Researcher: How does a nanobody grip a largely helical surface where leucines and aromatic rings lie among charged side chains? It has to cover the greasy parts without stranding polar groups away from water. The target is homeobox domain-containing protein 10 from Vairimorpha necatrix, possibly just one domain of it.

Target sequence: MGMKYSKNEDEKYVEALFGLLRMRRDKKVYPKKLYFTRMQLFVLKKIFRLSVYPSKDLKNDIASILNLSTCSIDDWFVNERKLSLRPSTTNKLYAVVTPRKLLQIYNDALYIYLQ

Starting nanobody: QVQLVESGGGLVQAGDSLRVSCAGSGFTGRIVLEGWFRQAPGKEREFVASINALGITNYADSVRGRFTISRDNAESMMYLQMNSLKPEDTAVYYCAAVSFPRGYVSEDDLKLYWGQGTQVTVSS

Predicted complex (target, then binder):
């Protein structure tokens, strides 16, 4: 029987192409980044609207795709939660942000900021 | 229609270098992520290297420090420079690309494309 690629199989290879989602957290970046680019902020804010407490795996994925340290991402989410003061008003507080969804947000950011 | 075509494979000796290339055409959307996989006989296809639209690279541990992925956007080419080759690097090397052919209007738009593969053989 020959193996055929399905949508679920494609997702596994997309995750691998994204590159070791959970192990790329320690790019050479200062512990606290003073400035985020507009593109990086766009992605972070879109994720925040879906999940105010991102998983460790999601933070590693963000770090890998945007070349940020997980420390900077942690600090940003802590500060954004303080500024928002409305975690109970979002029915998406516990949404899972999959690698596919992250790539979609990233693609949106590319259209906005690199065209 | 989207096409990915690998080239540059061949037979080399352990310690040699080789560069494989991937030519892409027919994309209607932005390529957000691309890279290389390889498959040895009797084994599953495995990740080798990737590069995203910002130029950020990632590598499997087994090739880190020896292989370098790069892209030439003007020529729609992606390359994998393979240095210090070992017999265990022997495999068919496939290029792959992820795009959203219809832009970002649909969450189900994501597509993964594959090339046909190029053989790399490293003799001891």

Modeller: All structures and binding effects here are model predictions, with no assay behind them. Numbering is sequential along each chain, without an antibody scheme. Swaps are always in the binder, and each variant is built on and compared with the incumbent, the best design so far.

Researcher: What does Arg30Ile do in CDR1?

Modeller: It outperforms the start in silico and becomes the incumbent. Arg30 rests against target Leu110; isoleucine keeps that contact and adds target Tyr111. A branched hydrocarbon probably suits this nonpolar patch better than a charged group, even though binder Glu107 loses its salt bridge to target Lys101.

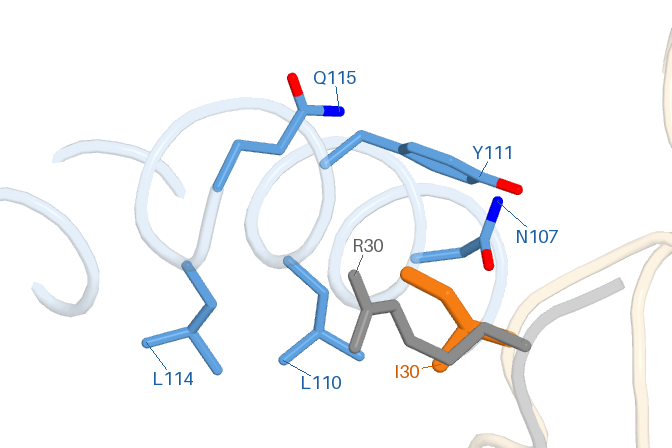
Arg30Ile beside target Leu110 and Tyr111, with the old side chain gray, the new one orange and target residues blue. Each close-up shows one of several predicted models, with close polar atoms joined by dashes; some don't hold up in repeat predictions, and the text doesn't count them.

Researcher: And Ile56Asn, in CDR2?

Modeller: Predicted binding is about the same, so Ile56 stays. Both residues touch target Asn67. The amide adds a hydrogen bond to the backbone of target Ile65, but binder Asn52 loses its bond to target Tyr106, which may cancel the gain.

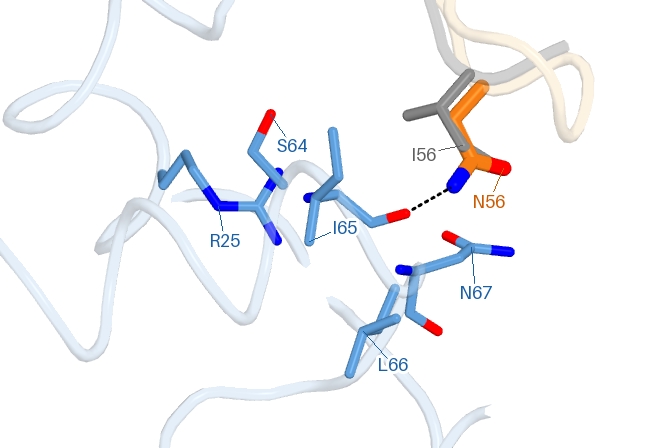
Ile56Asn with target Ile65, Leu66 and Asn67.

Researcher: How about Leu33Tyr+Asn52Ser+Phe100Tyr, spanning the CDRs?

Modeller: The modelled interface deteriorates. Tyr33 gives up target Leu17 while reaching Leu21 and Ile65. Ser52 loses asparagine's hydrogen bonds to the target's Ile65 backbone and Tyr106, and binder Leu54 also loses its bond to Tyr106. Tyr100 keeps phenylalanine's contacts and bonds to the backbone of target Arg100. The losses seem to outweigh that, though no single swap can be blamed.

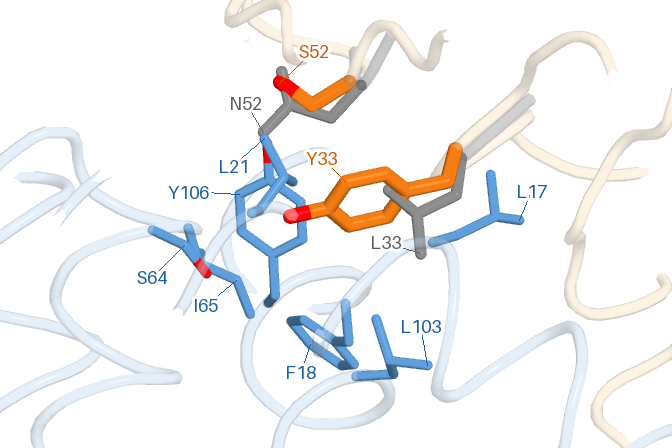
Leu33Tyr and Asn52Ser among target Leu17, Phe18, Ile65 and Tyr106.

Researcher: What happens with Gly29Thr+Glu34Tyr+Leu112Tyr?

Modeller: It is computed to be strongly unfavorable, and the model cannot place the nanobody reliably. In the incumbent, CDR1's Gly29 and Glu34 only graze the target, while CDR3's Leu112 sits against target Asp10 and Tyr13. Added bulk could disturb the loops or their fit, but there are no dependable new contacts to judge by.

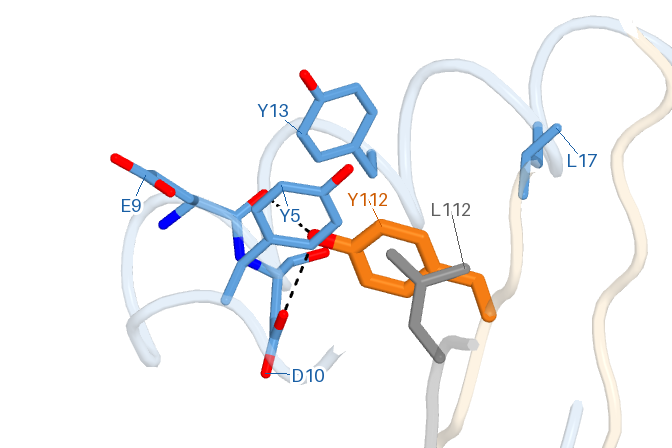
Leu112Tyr near target Asp10 and Tyr13.

Researcher: What about Asn52Thr alone?

Modeller: It is neutral in silico, and the incumbent stands. Threonine only brushes target Tyr106 and makes neither of asparagine's hydrogen bonds. Those bonds appear dispensable, perhaps because they only repay the cost of taking an amide out of water.

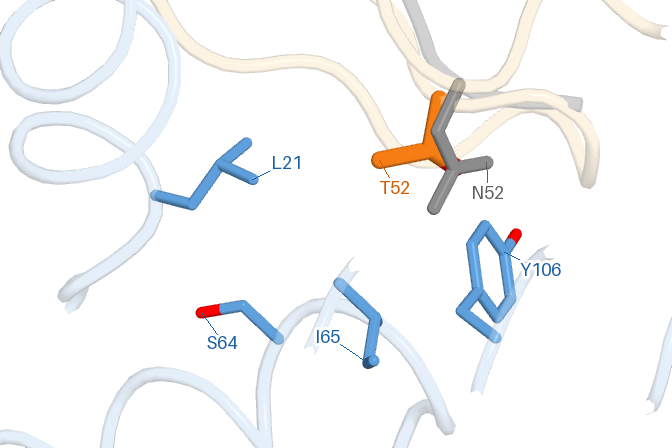
Asn52Thr near target Ile65 and Tyr106.

Researcher: And combined, as Asn52Thr+Tyr59Met+Val105Ala?

Modeller: This variant is predicted to bind more tightly, and all its swaps carry forward. Thr52 now leans on target Ile65, while Met59 makes no lasting contact. Ala105 forms a backbone hydrogen bond to target Gln104, where valine had no consistent partner. Binder Tyr104 trades hydrogen bonds for packing against target Asp108 and Ile112. Since Thr52 alone is neutral, the gain probably needs at least one companion, perhaps through a resettled CDR3.

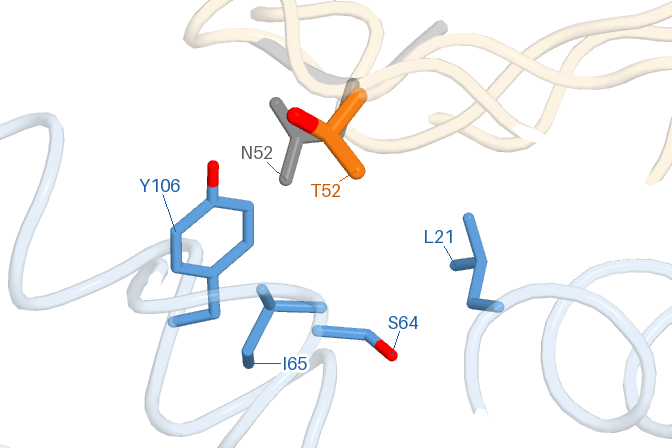
Asn52Thr with target Ser64, Ile65 and Tyr106.

Researcher: What comes of Leu33Lys+Gly103Leu+Glu107Asp?

Modeller: It underperforms badly in silico, with no trustworthy binding arrangement. Leu33 lies among target Leu17, Phe18 and Leu103, an awkward place to bury a charge. In CDR3, Gly103 bonds through its backbone to target Asn107, and Glu107 pairs with target Lys101. Lysine is a plausible culprit, but the swaps are not separated.

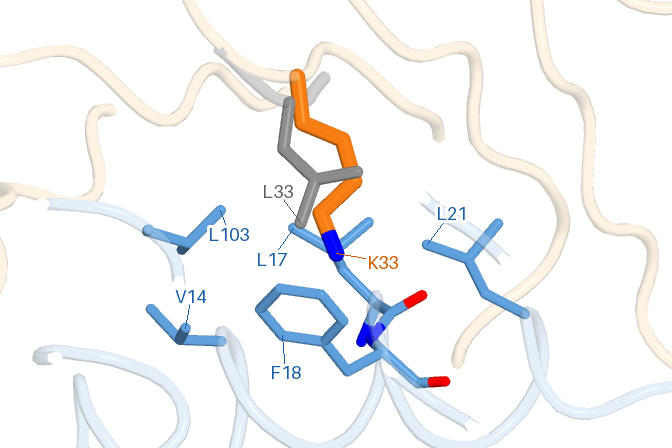
Leu33Lys overlaid on the incumbent's pose, with target Leu17, Phe18 and Leu103.

Researcher: How does Gly35Leu+Ile56Arg+Tyr104Phe fare?

Modeller: The modelled interface is no better or worse, so nothing is kept. Leu35 meets target Leu17 more fully than glycine, Arg56 hydrogen-bonds to target Asn67, and Phe104 retains tyrosine's packing while adding a backbone bond to target Asp108. However, binder Val32 and Leu33 slip off target Leu103, and Leu33 off Phe18, possibly offsetting those gains.

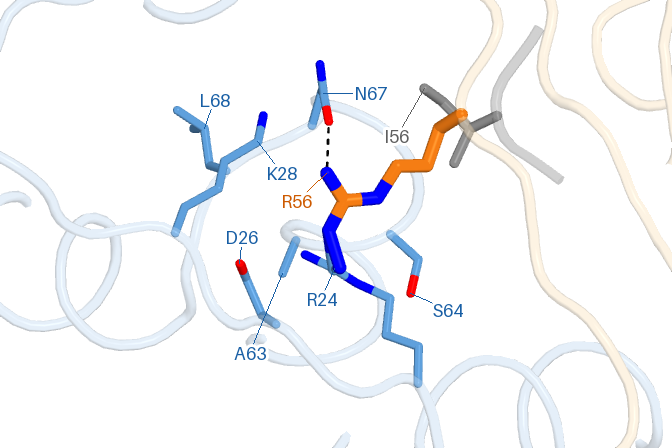
Ile56Arg near target Ser64 and Asn67.

Researcher: What about Phe100Ser by itself, in CDR3?

Modeller: It is predicted to impair binding severely. The ring spans target Leu103, Gln104 and Asn107, whereas serine scarcely reaches Asn107. Binder Leu110 picks up Gln104 and Asn107, evidently without compensating. This single swap suggests that the helix needs a broad side chain covering it here, even though much of that surface is polar.

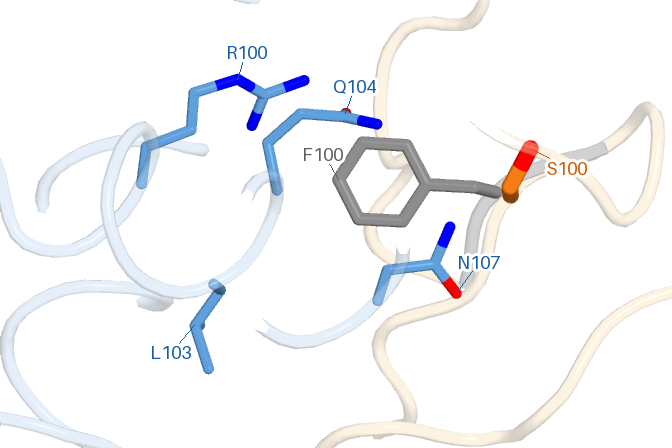
Phe100Ser facing target Leu103, Gln104 and Asn107.

Researcher: And Leu33Met+Asn58Leu+Tyr104Leu?

Modeller: Computed binding hardly moves, leaving the incumbent in place. Met33 holds target Leu17 and Phe18 but loses Leu103. In CDR2, Leu58 gives up asparagine's backbone bond to target Leu20 and lies against Leu21 and Ser64. Leu104 keeps tyrosine's partners and adds target Tyr111, so an aromatic ring seems optional there.

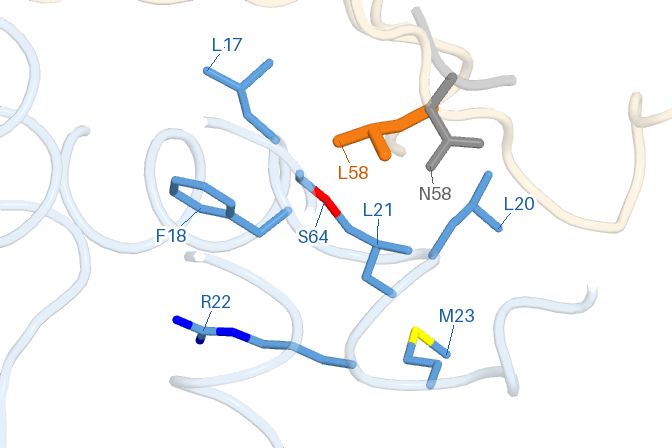
Asn58Leu near target Leu20, Leu21 and Ser64.

Researcher: What does Gly29Met+Asn58Tyr+Leu110Glu give?

Modeller: It is predicted to bind more weakly. Met29 finds no regular partner, and Tyr58 shifts from target Leu20 and Leu21 to Phe18 and Gly19, losing the backbone bond. In CDR3, Glu110 gains a salt bridge to target Arg100 but loses leucine's contact with target Leu103. An exposed ion pair may be poor payment for nonpolar packing, although the other swaps could contribute.

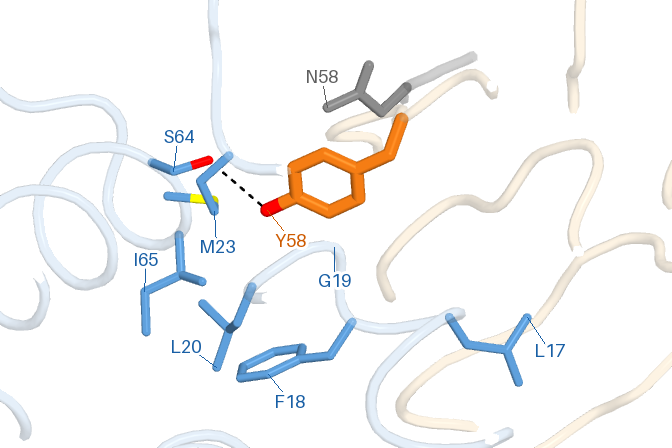
Asn58Tyr near target Phe18, Gly19 and Leu20.

Researcher: How about Leu33Phe+Ser50Trp+Ile56Val?

Modeller: It ties in silico and is not adopted. Phe33 keeps target Leu17 and Leu103 but loses Phe18. In CDR2, Trp50 touches target Leu21 instead of serine's Leu17, and Val56 still meets target Asn67. Framework Phe37 and Arg45 lose target Ala16 and Tyr13 respectively, so the larger rings seem to redistribute contact rather than add it.

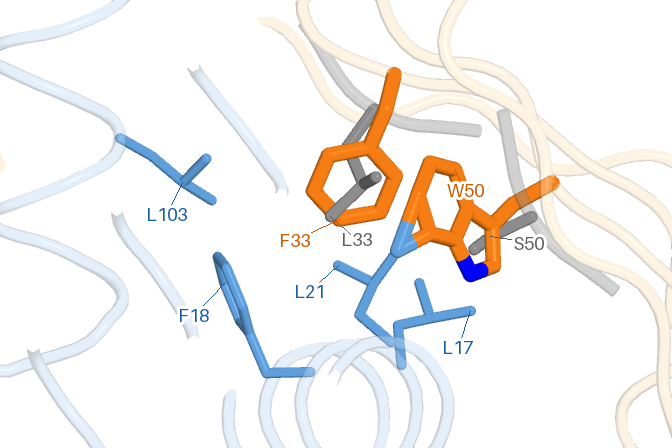
Leu33Phe and Ser50Trp with target Leu17, Phe18, Leu21 and Leu103.

Researcher: And Asp108Tyr, in CDR3?

Modeller: Predicted affinity is essentially unchanged, so Asp108 remains. Aspartate only skims target Lys7 and Arg100. Tyrosine lies against Arg100, but neighboring binder Glu107 loses its backbone bond to that residue and its salt bridge to target Lys101, apparently an even exchange.

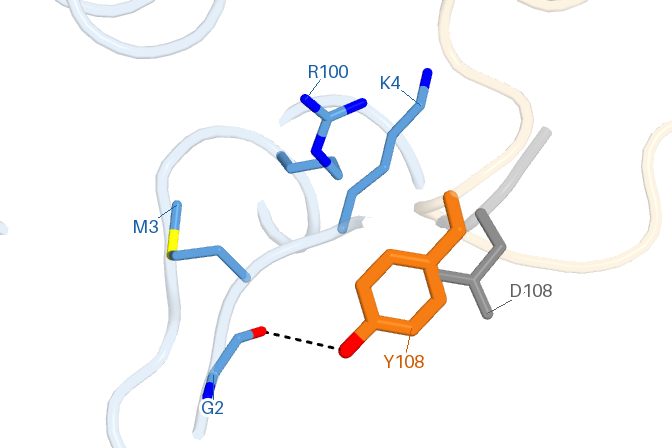
Asp108Tyr beside target Arg100.

Researcher: What is the effect of Gly35Ala+Phe100Met+Tyr104Phe?

Modeller: The modelled interface deteriorates sharply. Ala35, like glycine, hardly reaches target Leu17, and Phe104 retains tyrosine's partners. Met100 touches target Gln104 and Asn107 but misses Leu103, and CDR1 loses nonpolar contacts too. Given the serine result, and Phe104's presence in a neutral variant, I suspect the missing ring at 100, though this set cannot prove it.

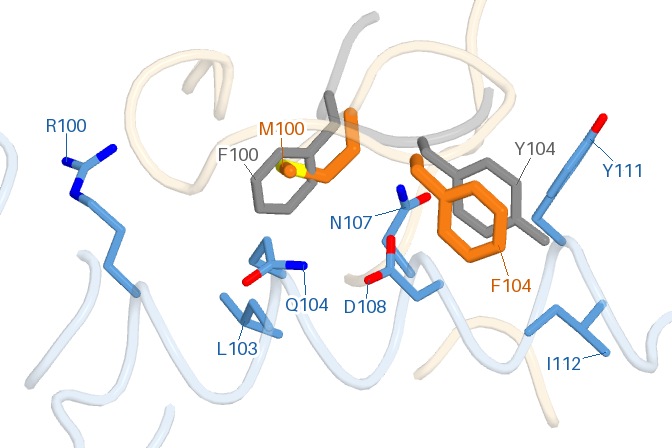
Phe100Met and Tyr104Phe along target Leu103, Gln104, Asn107, Asp108 and Ile112.

Researcher: What about Ala53Arg, in CDR2?

Modeller: It is computed to be neutral, and alanine stays. Alanine touches target Tyr106 and Leu110; arginine keeps only Leu110 and finds no salt bridge. Its long chain may let the charge remain in water.

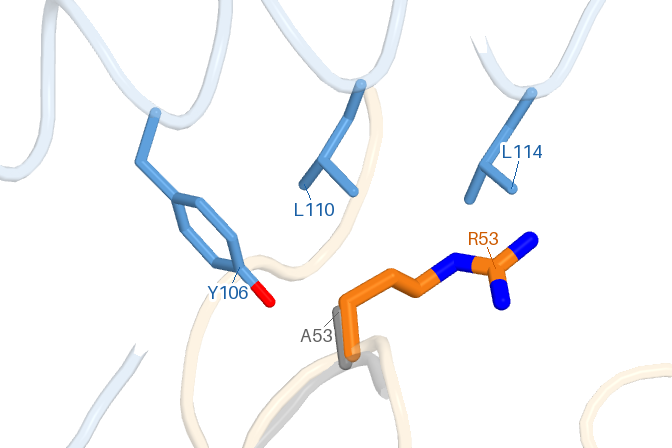
Ala53Arg near target Tyr106 and Leu110.

Researcher: And Thr57Leu+Phe100Leu+Leu110Asp?

Modeller: The set is predicted to impair binding greatly, and the complex's geometry becomes uncertain. Thr57 in CDR2 has no stable partner to lose, but binder Phe100 and Leu110 both cover target Leu103. Shrinking one and charging the other could undermine that patch, an inference from the old contacts alone.

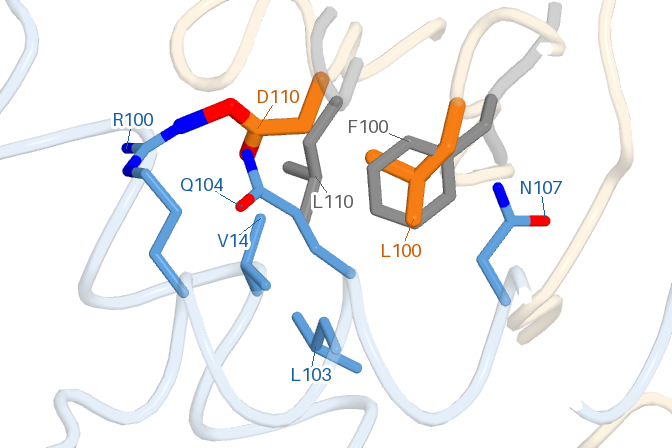
Phe100Leu and Leu110Asp with target Arg100, Leu103 and Gln104.

Researcher: How does Leu33Thr+Gly103Gln+Glu107Asp do?

Modeller: It outperforms the incumbent in silico and replaces it. Thr33 loses target Leu103 but keeps Leu17 and Phe18, adding a hydrogen bond to Leu17's backbone. Gln103 exchanges glycine's backbone bond for contact with target Asp108 and Tyr111. Asp107 stays against target Arg100, Lys101 and Gln104 without glutamate's salt bridge or backbone bond, while binder Val98 and Leu110 gain target Val14. Credit cannot be divided, but Asp107 alone seems unlikely to explain the earlier collapse with Lys33 and Leu103.

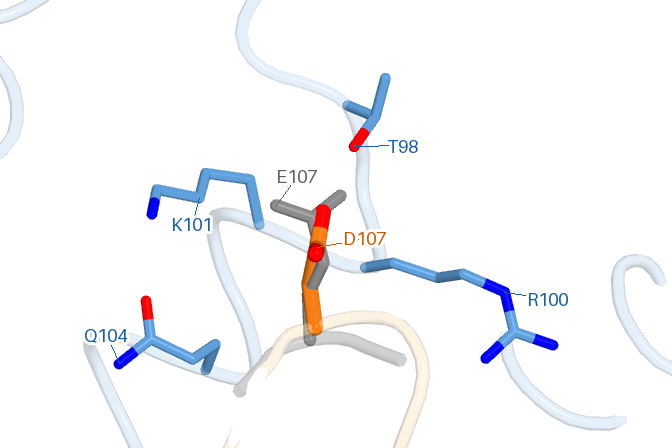
Glu107Asp beside target Arg100, Lys101 and Gln104.

Researcher: Which design is best overall?

Modeller: That one, carrying Arg30Ile+Leu33Thr+Asn52Thr+Tyr59Met+Gly103Gln+Val105Ala+Glu107Asp. It is predicted to bind far more tightly than the start, with a confidently modelled interface.

Final nanobody: QVQLVESGGGLVQAGDSLRVSCAGSGFTGIIVTEGWFRQAPGKEREFVASITALGITNMADSVRGRFTISRDNAESMMYLQMNSLKPEDTAVYYCAAVSFPRQYASDDDLKLYWGQGTQVTVSS

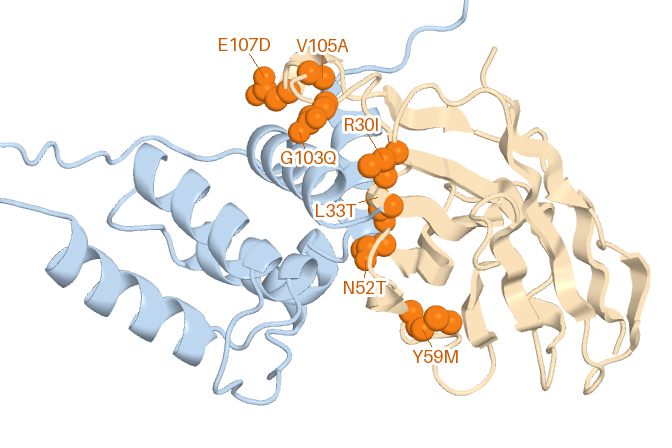
The final complex, with the target pale blue, the binder pale orange and side chains that differ from the start as orange spheres.

Researcher: So what does this target want from a binder?

Modeller: The predictions favor nonpolar coverage of its helices. Single swaps give the clearest evidence: phenylalanine at binder 100, across target Leu103, Gln104 and Asn107, and isoleucine rather than arginine at 30, against target Leu110 and Tyr111. Combined swaps suggest keeping leucine at binder 110 and an uncharged residue at 33, where threonine offers both packing and a hydrogen bond at target Leu17.

Framework Phe37, Phe47 and Trp114, with CDR3 Leu112, cover the target helix running from Tyr13 to Leu17, though none is varied alone. Binder positions 52, 53, 56, 104 and 108 look more permissive.

The predictions argue against shrinking Phe100 and, less certainly, against charges at 33 or 110. They give little reason to chase extra hydrogen bonds or salt bridges at the expense of nonpolar packing.